# An antibody Fv against a helical patch of arylsulfate sulfotransferase

A glutamate on a helix of the target, arylsulfate sulfotransferase, lies among hydrophobic and positively charged side chains from both chains of the starting antibody Fv. Every structure here is a model, and each effect on binding is calculated rather than measured.

Target sequence: MQKRSLSIAGHRTSIALEPEFWAGLEAIAAERRLSLASLVREIDETRTVQNLSSALRLFVLAFYRDQRIG

Starting Fv: VH: QVHLVQSGAEVKEPGSSVTVSCKASGGTSNSKVTSWVRQAPGQGLEWMGGISSSIGTATSAQRFQGRVTFTADESTTTVYMDLSSLRSDDTAVYYCARLSYDDDDDDDSSSSLYMESWGQGTLVTVSS VL: EIVMTQSPATLSLSSGERATLSCRASRSVGSILAWYQQKPGQAPRLLIYDASKRATGFSARFAGSGSGTEFTLTISSLQSEDSAIYYCQQYYDKPRKTFGQGTKVEIK

Modelled complex:
């Protein structure tokens, strides 16, 4: 579990994710030409679950699952 | 900043569906999140949901779940709102708004997203 | 859901007077609060963000203040072009956004 602090909507938020999920988020951000902070902010703004760490893991899972299928 | 132009007014039958488009042009924006807000005649503002056109994720207010869908086409810089199973109380002006944040705060905590640019609105009238 | 409650419903004042509009949140929203101005037949226009920061194009006569659950919009010298409905809106409870019911400002 790896913690990082990010500024989300005017609040500093500490997010703990497994290193694999951080690497996934970084790879997605690079592909989409977004900073990591921008990617997390856009996920947070459009999330359908209350927990941000869960929203981030689900986003990474969906991205790689859809890449494999599509 | 960015200019949002919406599709024209529509008159619809109950039970049908409507699609409102919102095209971005001109200016710059530091966010690709678009919110949708409606206003019934003589009433206040109601948030319906939103979409990130950069990552394709969308969310909707609970009262519209199952009836509203948001989509985006990055190639035309256009987002769409589809509302189905229309009722007479869906008669309203529908607005799109582009969210932005303040990048100039010294402590890097100025990333709150607010509705900076608004489209002109689209009147949808559901006849009885 | 965070409920936003505005008061008064209508504020009728003479030109040059100081208008004070109140907005209360049912739970703390920190400073994650915006105000919008809407004139008849027009889209809302961002006026204040982050509780106190003024949007481009608005006079310094407009000032926002407050944090937590209590917020105020002040118009220090009311002009005829300020006649509009003003809405507060929280954007703290992501992804949800909720608006107050509005305060109508009229010039006598």
């Amino acid at each position: 579990m790896q913690k990082r602090s990010l500024s989300i909507a005017g609040h500093r938020t500490s997010i703990a994710l497994e290193p694999e999920f951080w690497a996934g988020l970084e790879a997605i951000a690079a592909e989409r030409r977004l900073s990591l902070a921008s990617l997390v902010r856009e996920i947070d703004e459009t999330r359908t679950v209350q927990n941000l760490s869960s929203a981030l893991r689900l986003f990474v899972l969906a991205f790689y699952r859809d890449q494999r299928i599509g | 900043q960015v200019h949002l132009v919406q599709s024209g007014a529509e008159v619809k039958e109950p039970g049908s569906s409507v699609t409102v488009s919102c095209k971005a042009s001109g200016g710059t924006s530091n966010s690709k999140v678009t919110s949708w807000v409606r206003q019934a005649p003589g009433q206040g503002l109601e948030w319906m949901g939103g979409i990130s056109s950069s990552i394709g994720t969308a969310t909707s207010a609970q009262r519209f779940q199952g009836r509203v869908t948001f989509t985006a086409d990055e190639s035309t810089t256009t987002v769409y709102m589809d509302l189905s199973s229309l009722r007479s109380d869906d008669t309203a002006v529908y607005y799109c708004a582009r969210l932005s944040y303040d990048d100039d705060d010294d402590d890097d905590s100025s990333s709150s997203l607010y509705m900076e640019s608004w489209g002109q609105g689209t009147l949808v009238t559901v006849s009885s | 859901e965070i409920v936003m409650t505005q008061s008064p419903a209508t504020l009728s004042l003479s030109s040059g007077e100081r208008a004070t509009l109140s907005c209360r949140a049912s739970r703390s929203v920190g400073s994650i609060l915006a105000w919008y101005q809407q004139k008849p037949g027009q889209a809302p226009r961002l006026l204040i963000y982050d509780a106190s920061k003024r949007a481009t194009g608005f006079s310094a006569r407009f000032a926002g203040s407050g944090s937590g659950t209590e917020f105020t919009l002040t118009i220090s010298s009311l002009q005829s072009e300020d006649s509009a409905i003003y809405y507060c809106q929280q954007y703290y409870d992501k992804p949800r956004k909720t608006f107050g019911q509005g305060t109508k400002v009229e010039i006598k």

Numbering runs sequentially along each chain. The glutamate is target Glu45, which packs against heavy-chain Val33, Leu99 and Leu113 and forms salt bridges with light-chain Lys94 and Lys97. Nearby, target Glu42 takes hydrogen bonds from CDR-H1 and CDR-H2, while target Arg41 meets CDR-H3. Each mutant is compared with the baseline, the best design up to that point.

## Heavy-chain S52P and light-chain K94G

With heavy-chain S52P and light-chain K94G, predicted affinity falls sharply. Ser52, in CDR-H2, normally packs against target Glu42 and hydrogen-bonds to it. Lys94, in CDR-L3, pairs with target Asp44 and Glu45, and its backbone hydrogen-bonds to target Arg47.

The mutant cannot be placed reliably on the target, so its contacts are unknown. Proline has no hydrogen-bond donor and glycine no charge, so either replacement could be responsible.

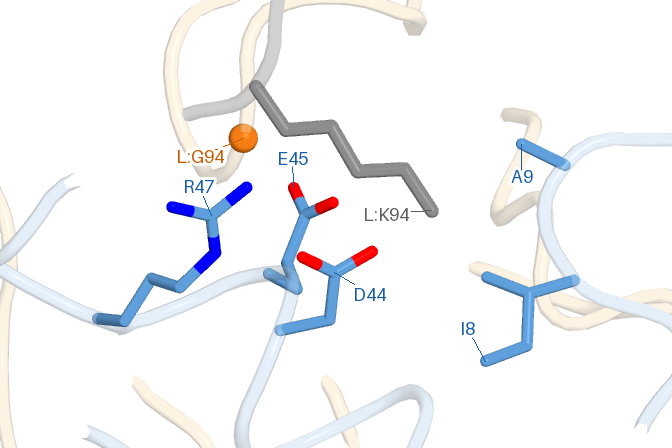
Light-chain K94G near target Asp44, Glu45 and Arg47, with the old side chain gray, the new residue orange and target residues blue. Throughout, dashed lines are the polar contacts of just the one model drawn; the discussion ignores those that don't recur across predictions.

## Heavy-chain S110N and S112R

Heavy-chain S110N and S112R, both in CDR-H3, are together expected to reduce affinity. Ser110 has no consistent contact, and asparagine only grazes target His11. Position 112 brushes target Ala9 as either serine or arginine. The larger side chains gain little, but these contacts neither explain the loss nor assign it to one replacement.

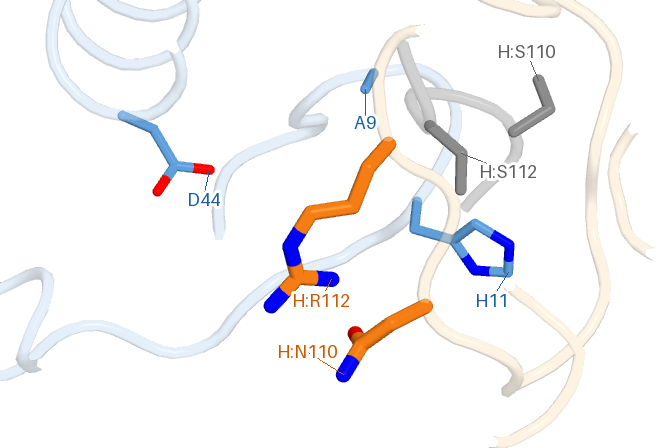
Heavy-chain S110N and S112R with target Ala9, His11 and Asp44, the old binder superposed on the new pose.

## Heavy-chain Y101K

Heavy-chain Y101K is disfavored by the calculation. The CDR-H3 tyrosine lies against target Arg41 and hydrogen-bonds to it, whereas lysine makes only a glancing contact with target Ser38. Heavy-chain Ser52 also stops packing on target Glu42, and a new salt bridge from heavy-chain Asp108 to target Arg12 does not compensate. An aromatic ring with a hydroxyl probably suits the arginine much better than another positive charge.

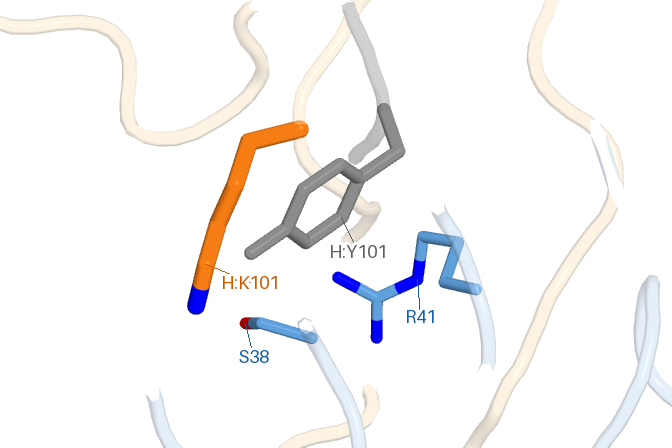
Heavy-chain Y101K with target Ser38 and Arg41.

## Heavy-chain S54A

For heavy-chain S54A, predicted binding is improved. This CDR-H2 position gives up its hydrogen bond to target Glu42 and packs against that residue instead. Meanwhile CDR-H1 engages more fully: Ser31 hydrogen-bonds to target Glu42, the Asn30 backbone hydrogen-bonds to target Arg41, and Val33 packs on target Thr46.

Removing the hydroxyl may let the loops settle better, with the glutamate simply taking a different donor. The alanine is carried forward.

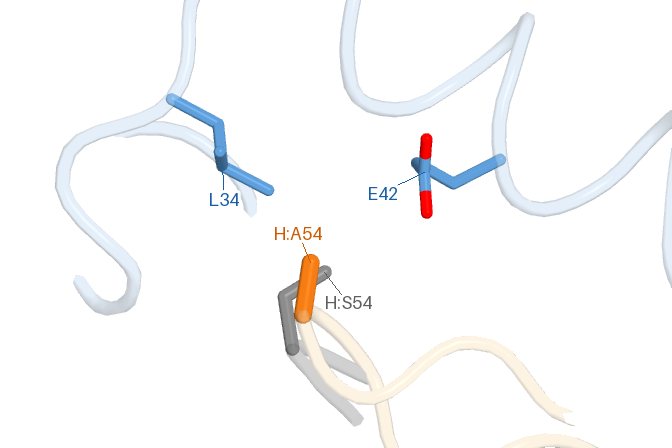
Heavy-chain S54A with target Leu34 and Glu42.

## Heavy-chain S109N

Heavy-chain S109N leaves predicted binding essentially unchanged. The backbone hydrogen bond from this CDR-H3 serine to target His11 gives way to a faint contact, which suggests that the bond contributes little. The baseline keeps serine.

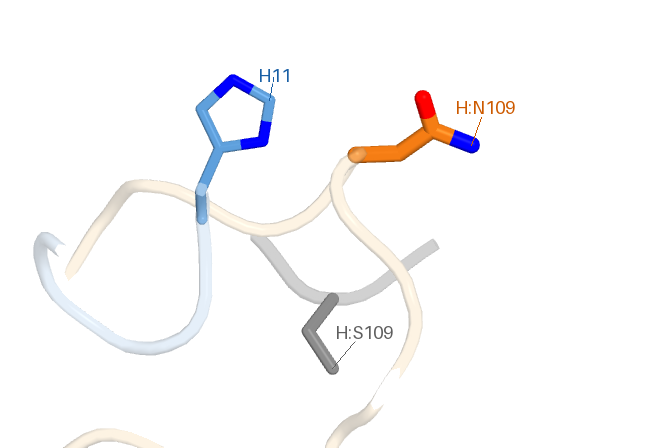
Heavy-chain S109N beside target His11, the old binder superposed on the new pose.

## Light-chain P95M

Light-chain P95M is expected to enhance affinity. In the baseline, this CDR-L3 proline only skims target Glu45 and Arg47. Methionine packs along target Thr48, Val49 and Gln50, in the loop beyond the helix, and the backbone of heavy-chain Ala54 gains a hydrogen bond to target Arg32.

A long, flexible, nonpolar side chain plausibly covers surface that the compact proline ring cannot reach. Met95 joins Ala54 in the baseline.

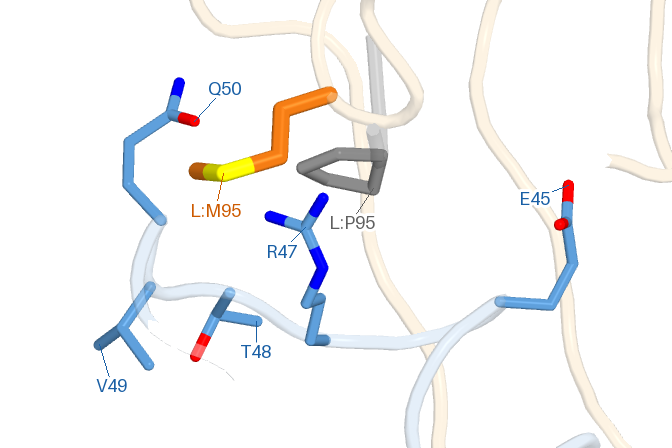
Light-chain P95M with target Glu45, Arg47, Thr48, Val49 and Gln50.

## Heavy-chain L113R

Heavy-chain L113R is strongly disfavored by the calculation. The CDR-H3 leucine packs against target Arg41 and Glu45. Arginine keeps that packing, adds salt bridges to target Glu42 and Glu45, and hydrogen-bonds to the Arg41 backbone, but it also brings its charge close to that of Arg41. Elsewhere, light-chain Lys94 approaches target Arg47, and heavy-chain Ser111 stops packing on target His11.

Repulsion and the cost of stripping water from a charged group probably outweigh the new bonds. Salt bridges alone are a poor guide at this position.

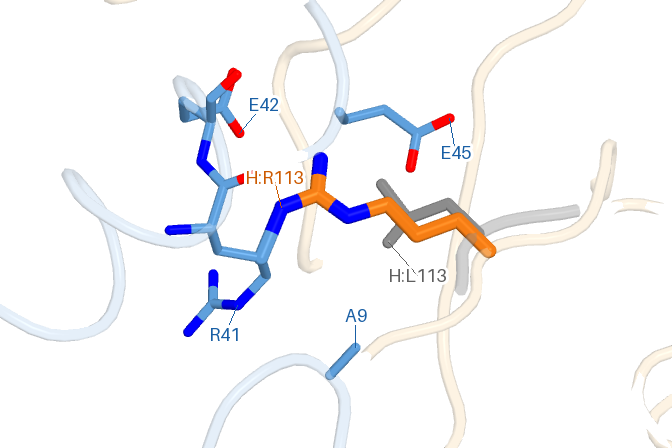
Heavy-chain L113R with target Ala9, Arg41, Glu42 and Glu45.

## Heavy-chain N30W

Predicted affinity falls with heavy-chain N30W. The CDR-H1 asparagine is by now only in marginal contact with target Arg41. Tryptophan hydrogen-bonds to that arginine through its backbone, and its ring finds no packing partner on the target. In CDR-H3, the Asp107 backbone gains a hydrogen bond to target His11 as Ser111 loses its packing there. These changes offer no clear cause for the decline.

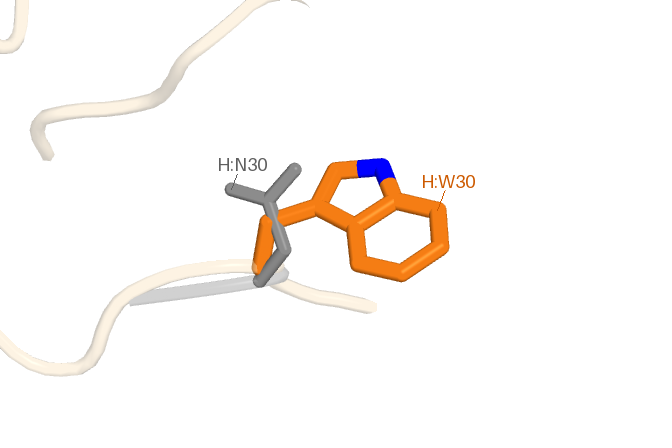
Heavy-chain N30W, with no target residue near enough to be drawn.

## Heavy-chain S31Q

Heavy-chain S31Q is expected to reduce affinity greatly. Ser31, in CDR-H1, hydrogen-bonds to target Glu42. Glutamine bonds to target Arg41 instead and packs on both residues, while heavy-chain Leu113 loses its packing on Arg41. The longer side chain seems to intrude on an arrangement that already fits, depriving the glutamate of a donor and disturbing the arginine.

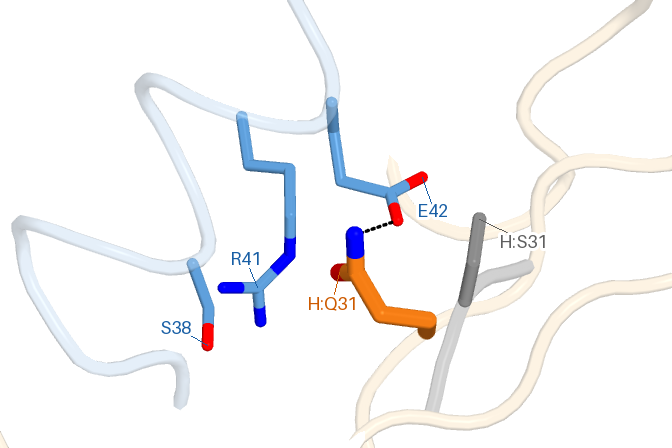
Heavy-chain S31Q with target Ser38, Arg41 and Glu42.

## Heavy-chain S110V

With heavy-chain S110V, predicted binding is reduced. The CDR-H3 serine lightly touches target Ala9 and His11, whereas valine packs against target Ile8, Val40 and Arg41, and neighboring Ser111 loses its packing on His11. The added hydrophobic contact looks attractive and does not account for the result. Both mutants that enlarge position 110 fare worse, so the loop may need a small residue here, although S110N was not tested alone.

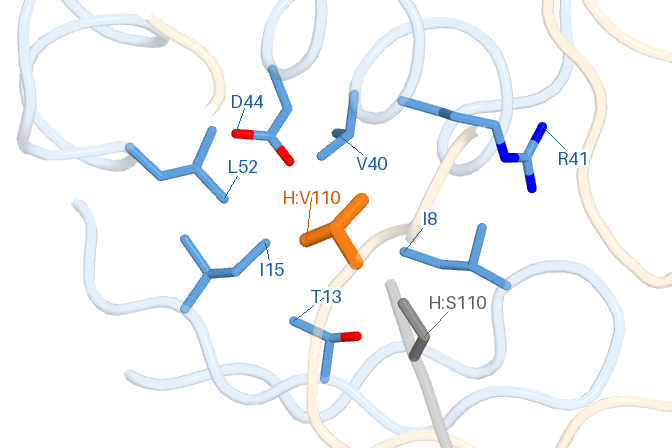
Heavy-chain S110V with target Ile8, Val40, Arg41 and nearby residues, the old binder superposed on the new pose.

## Heavy-chain T59H and S111G

With heavy-chain T59H and S111G, predicted affinity rises. Histidine in CDR-H2 packs on target Thr46, as threonine did. In CDR-H3, the packing of Ser111 on target His11 gives way to light glycine contacts with target Ile8, Ala9 and His11. Light-chain Lys94 now packs against target Arg47, despite their like charges.

The ring may cover Thr46 better, or glycine may relax the loop, but neither replacement can be credited separately. Both enter the baseline. The result also cautions against blaming earlier declines on the loss of Ser111 packing.

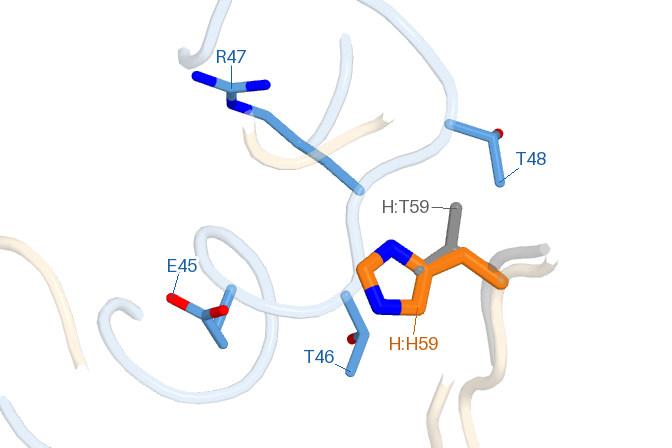
Heavy-chain T59H with target Glu45, Thr46, Arg47 and Thr48.

## Light-chain K97N

The calculation disfavors light-chain K97N. This CDR-L3 lysine forms a salt bridge with target Glu45, and the shorter, neutral asparagine makes no lasting contact. Light-chain Lys94 picks up a salt bridge to Glu45 and moves its charge away from target Arg47, but apparently cannot make up the loss. The glutamate seems best served by a positive charge from position 97.

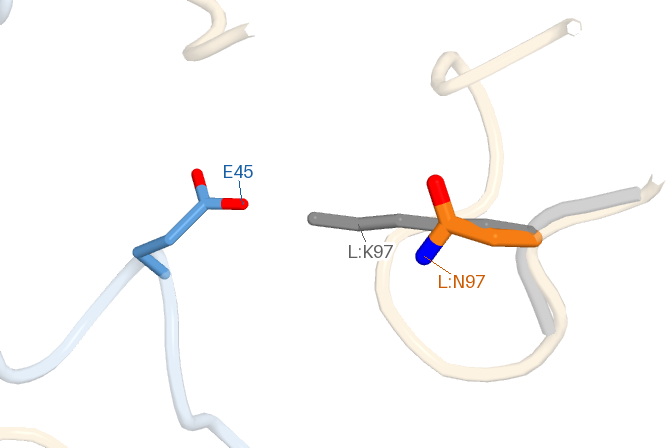
Light-chain K97N with target Glu45.

## Heavy-chain D107N

Predicted affinity holds about steady with heavy-chain D107N. The CDR-H3 aspartate just reaches target His11, and asparagine has no persistent contact. The charge at this peripheral position appears to matter little, and Asp107 stays.

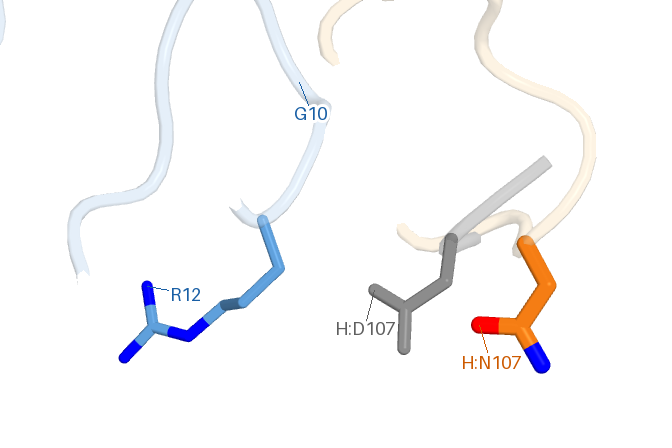
Heavy-chain D107N with target Gly10 and Arg12.

## Heavy-chain K32R and I55V

For heavy-chain K32R and I55V, predicted binding is about the same. Position 32, in CDR-H1, hydrogen-bonds to target Glu42 through its backbone, which arginine does as well as lysine. In CDR-H2, valine retains the isoleucine's packing on target Leu39, Glu42 and Phe59 and its backbone bond to target Arg32, but no longer reaches target Ile43.

Heavy-chain His59 gains a hydrogen bond to the target Arg47 backbone, while heavy-chain Ser31 loses its bond to Glu42 and light-chain Lys94 its packing on Arg47. Small gains and losses may cancel, and neither replacement is kept.

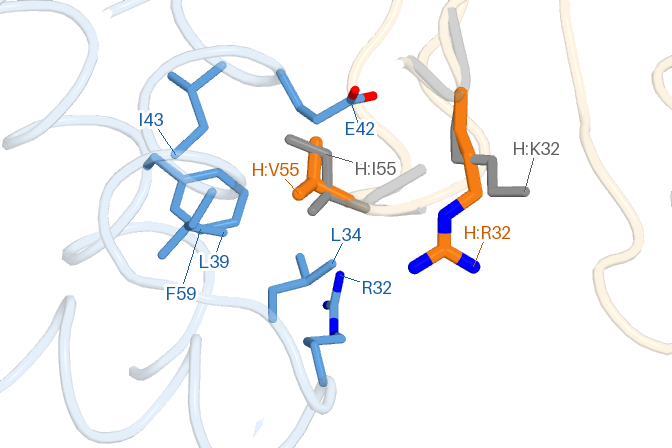
Heavy-chain I55V and K32R with target Arg32, Leu39, Glu42, Ile43 and Phe59.

## Heavy-chain A54S and light-chain M95P

Heavy-chain A54S and light-chain M95P restore the starting residues, and predicted affinity falls steeply. Ser54 regains its hydrogen bond to target Glu42, but the alanine's packing and backbone bond to target Arg32 disappear, as does the bond from heavy-chain Ser31 to Glu42. Pro95 merely brushes target Arg47, giving up the packing on target Thr48, Val49 and Gln50.

A new hydrogen bond from heavy-chain Ser109 to the target Gly10 backbone does not offset this. The outcome agrees with the earlier separate gains from alanine and methionine, which both stay.

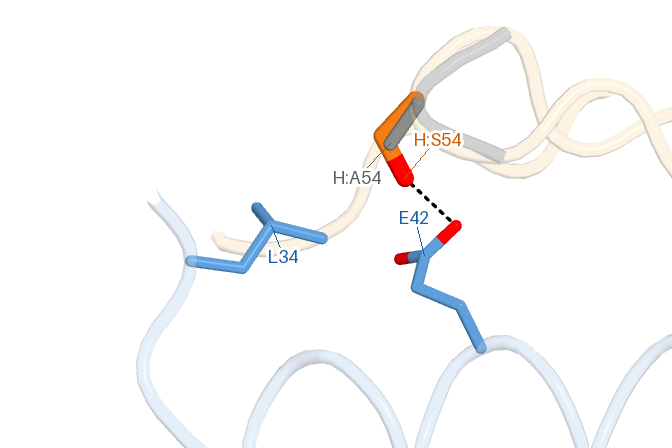
Heavy-chain A54S with target Leu34 and Glu42.

## What this target wants from a binder

The best design carries heavy-chain S54A, T59H and S111G with light-chain P95M. Its interface is modelled with confidence, and its predicted binding is far better than that of the starting Fv.

Final Fv: VH: QVHLVQSGAEVKEPGSSVTVSCKASGGTSNSKVTSWVRQAPGQGLEWMGGISSAIGTAHSAQRFQGRVTFTADESTTTVYMDLSSLRSDDTAVYYCARLSYDDDDDDDSSGSLYMESWGQGTLVTVSS VL: EIVMTQSPATLSLSSGERATLSCRASRSVGSILAWYQQKPGQAPRLLIYDASKRATGFSARFAGSGSGTEFTLTISSLQSEDSAIYYCQQYYDKMRKTFGQGTKVEIK

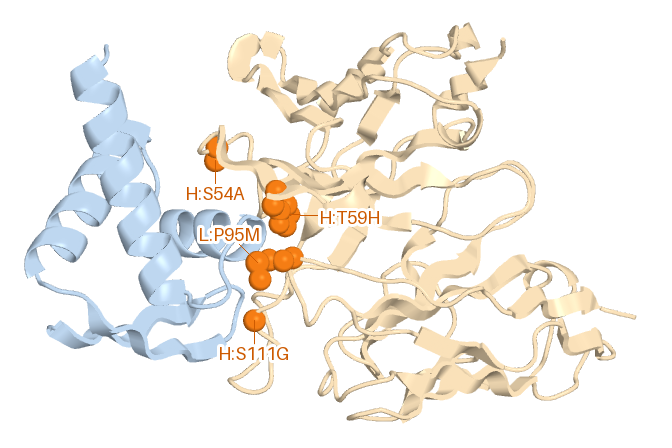
The final complex, with the target pale blue, the binder pale orange and side chains that differ from the start as orange spheres.

The predictions favor a close fit around target Arg41, Glu42 and Glu45. Arg41 suits an aromatic hydrogen-bonding partner at heavy-chain Tyr101 and a nonpolar one at Leu113. Glu42 suits short donors at heavy-chain Ser31 and Ser52, with a small nonpolar residue at 54. Glu45 suits hydrophobic packing and the charge of light-chain Lys97, while light-chain Lys94 pairs with target Asp44.

On the flanks, the predictions favor a branched hydrophobic residue at heavy-chain 55, against target Leu39 and Phe59, and a long nonpolar one at light-chain 95, along target Thr48 to Gln50. Heavy-chain His59 and Gly111 are supported only as a pair.

They disfavor positive charge beside target Arg41, the larger side chains tried at heavy-chain 30, 31 and 110, and removing the heavy-chain Ser52 hydroxyl and light-chain Lys94 charge together. Extra contacts alone are no assurance of better predicted binding.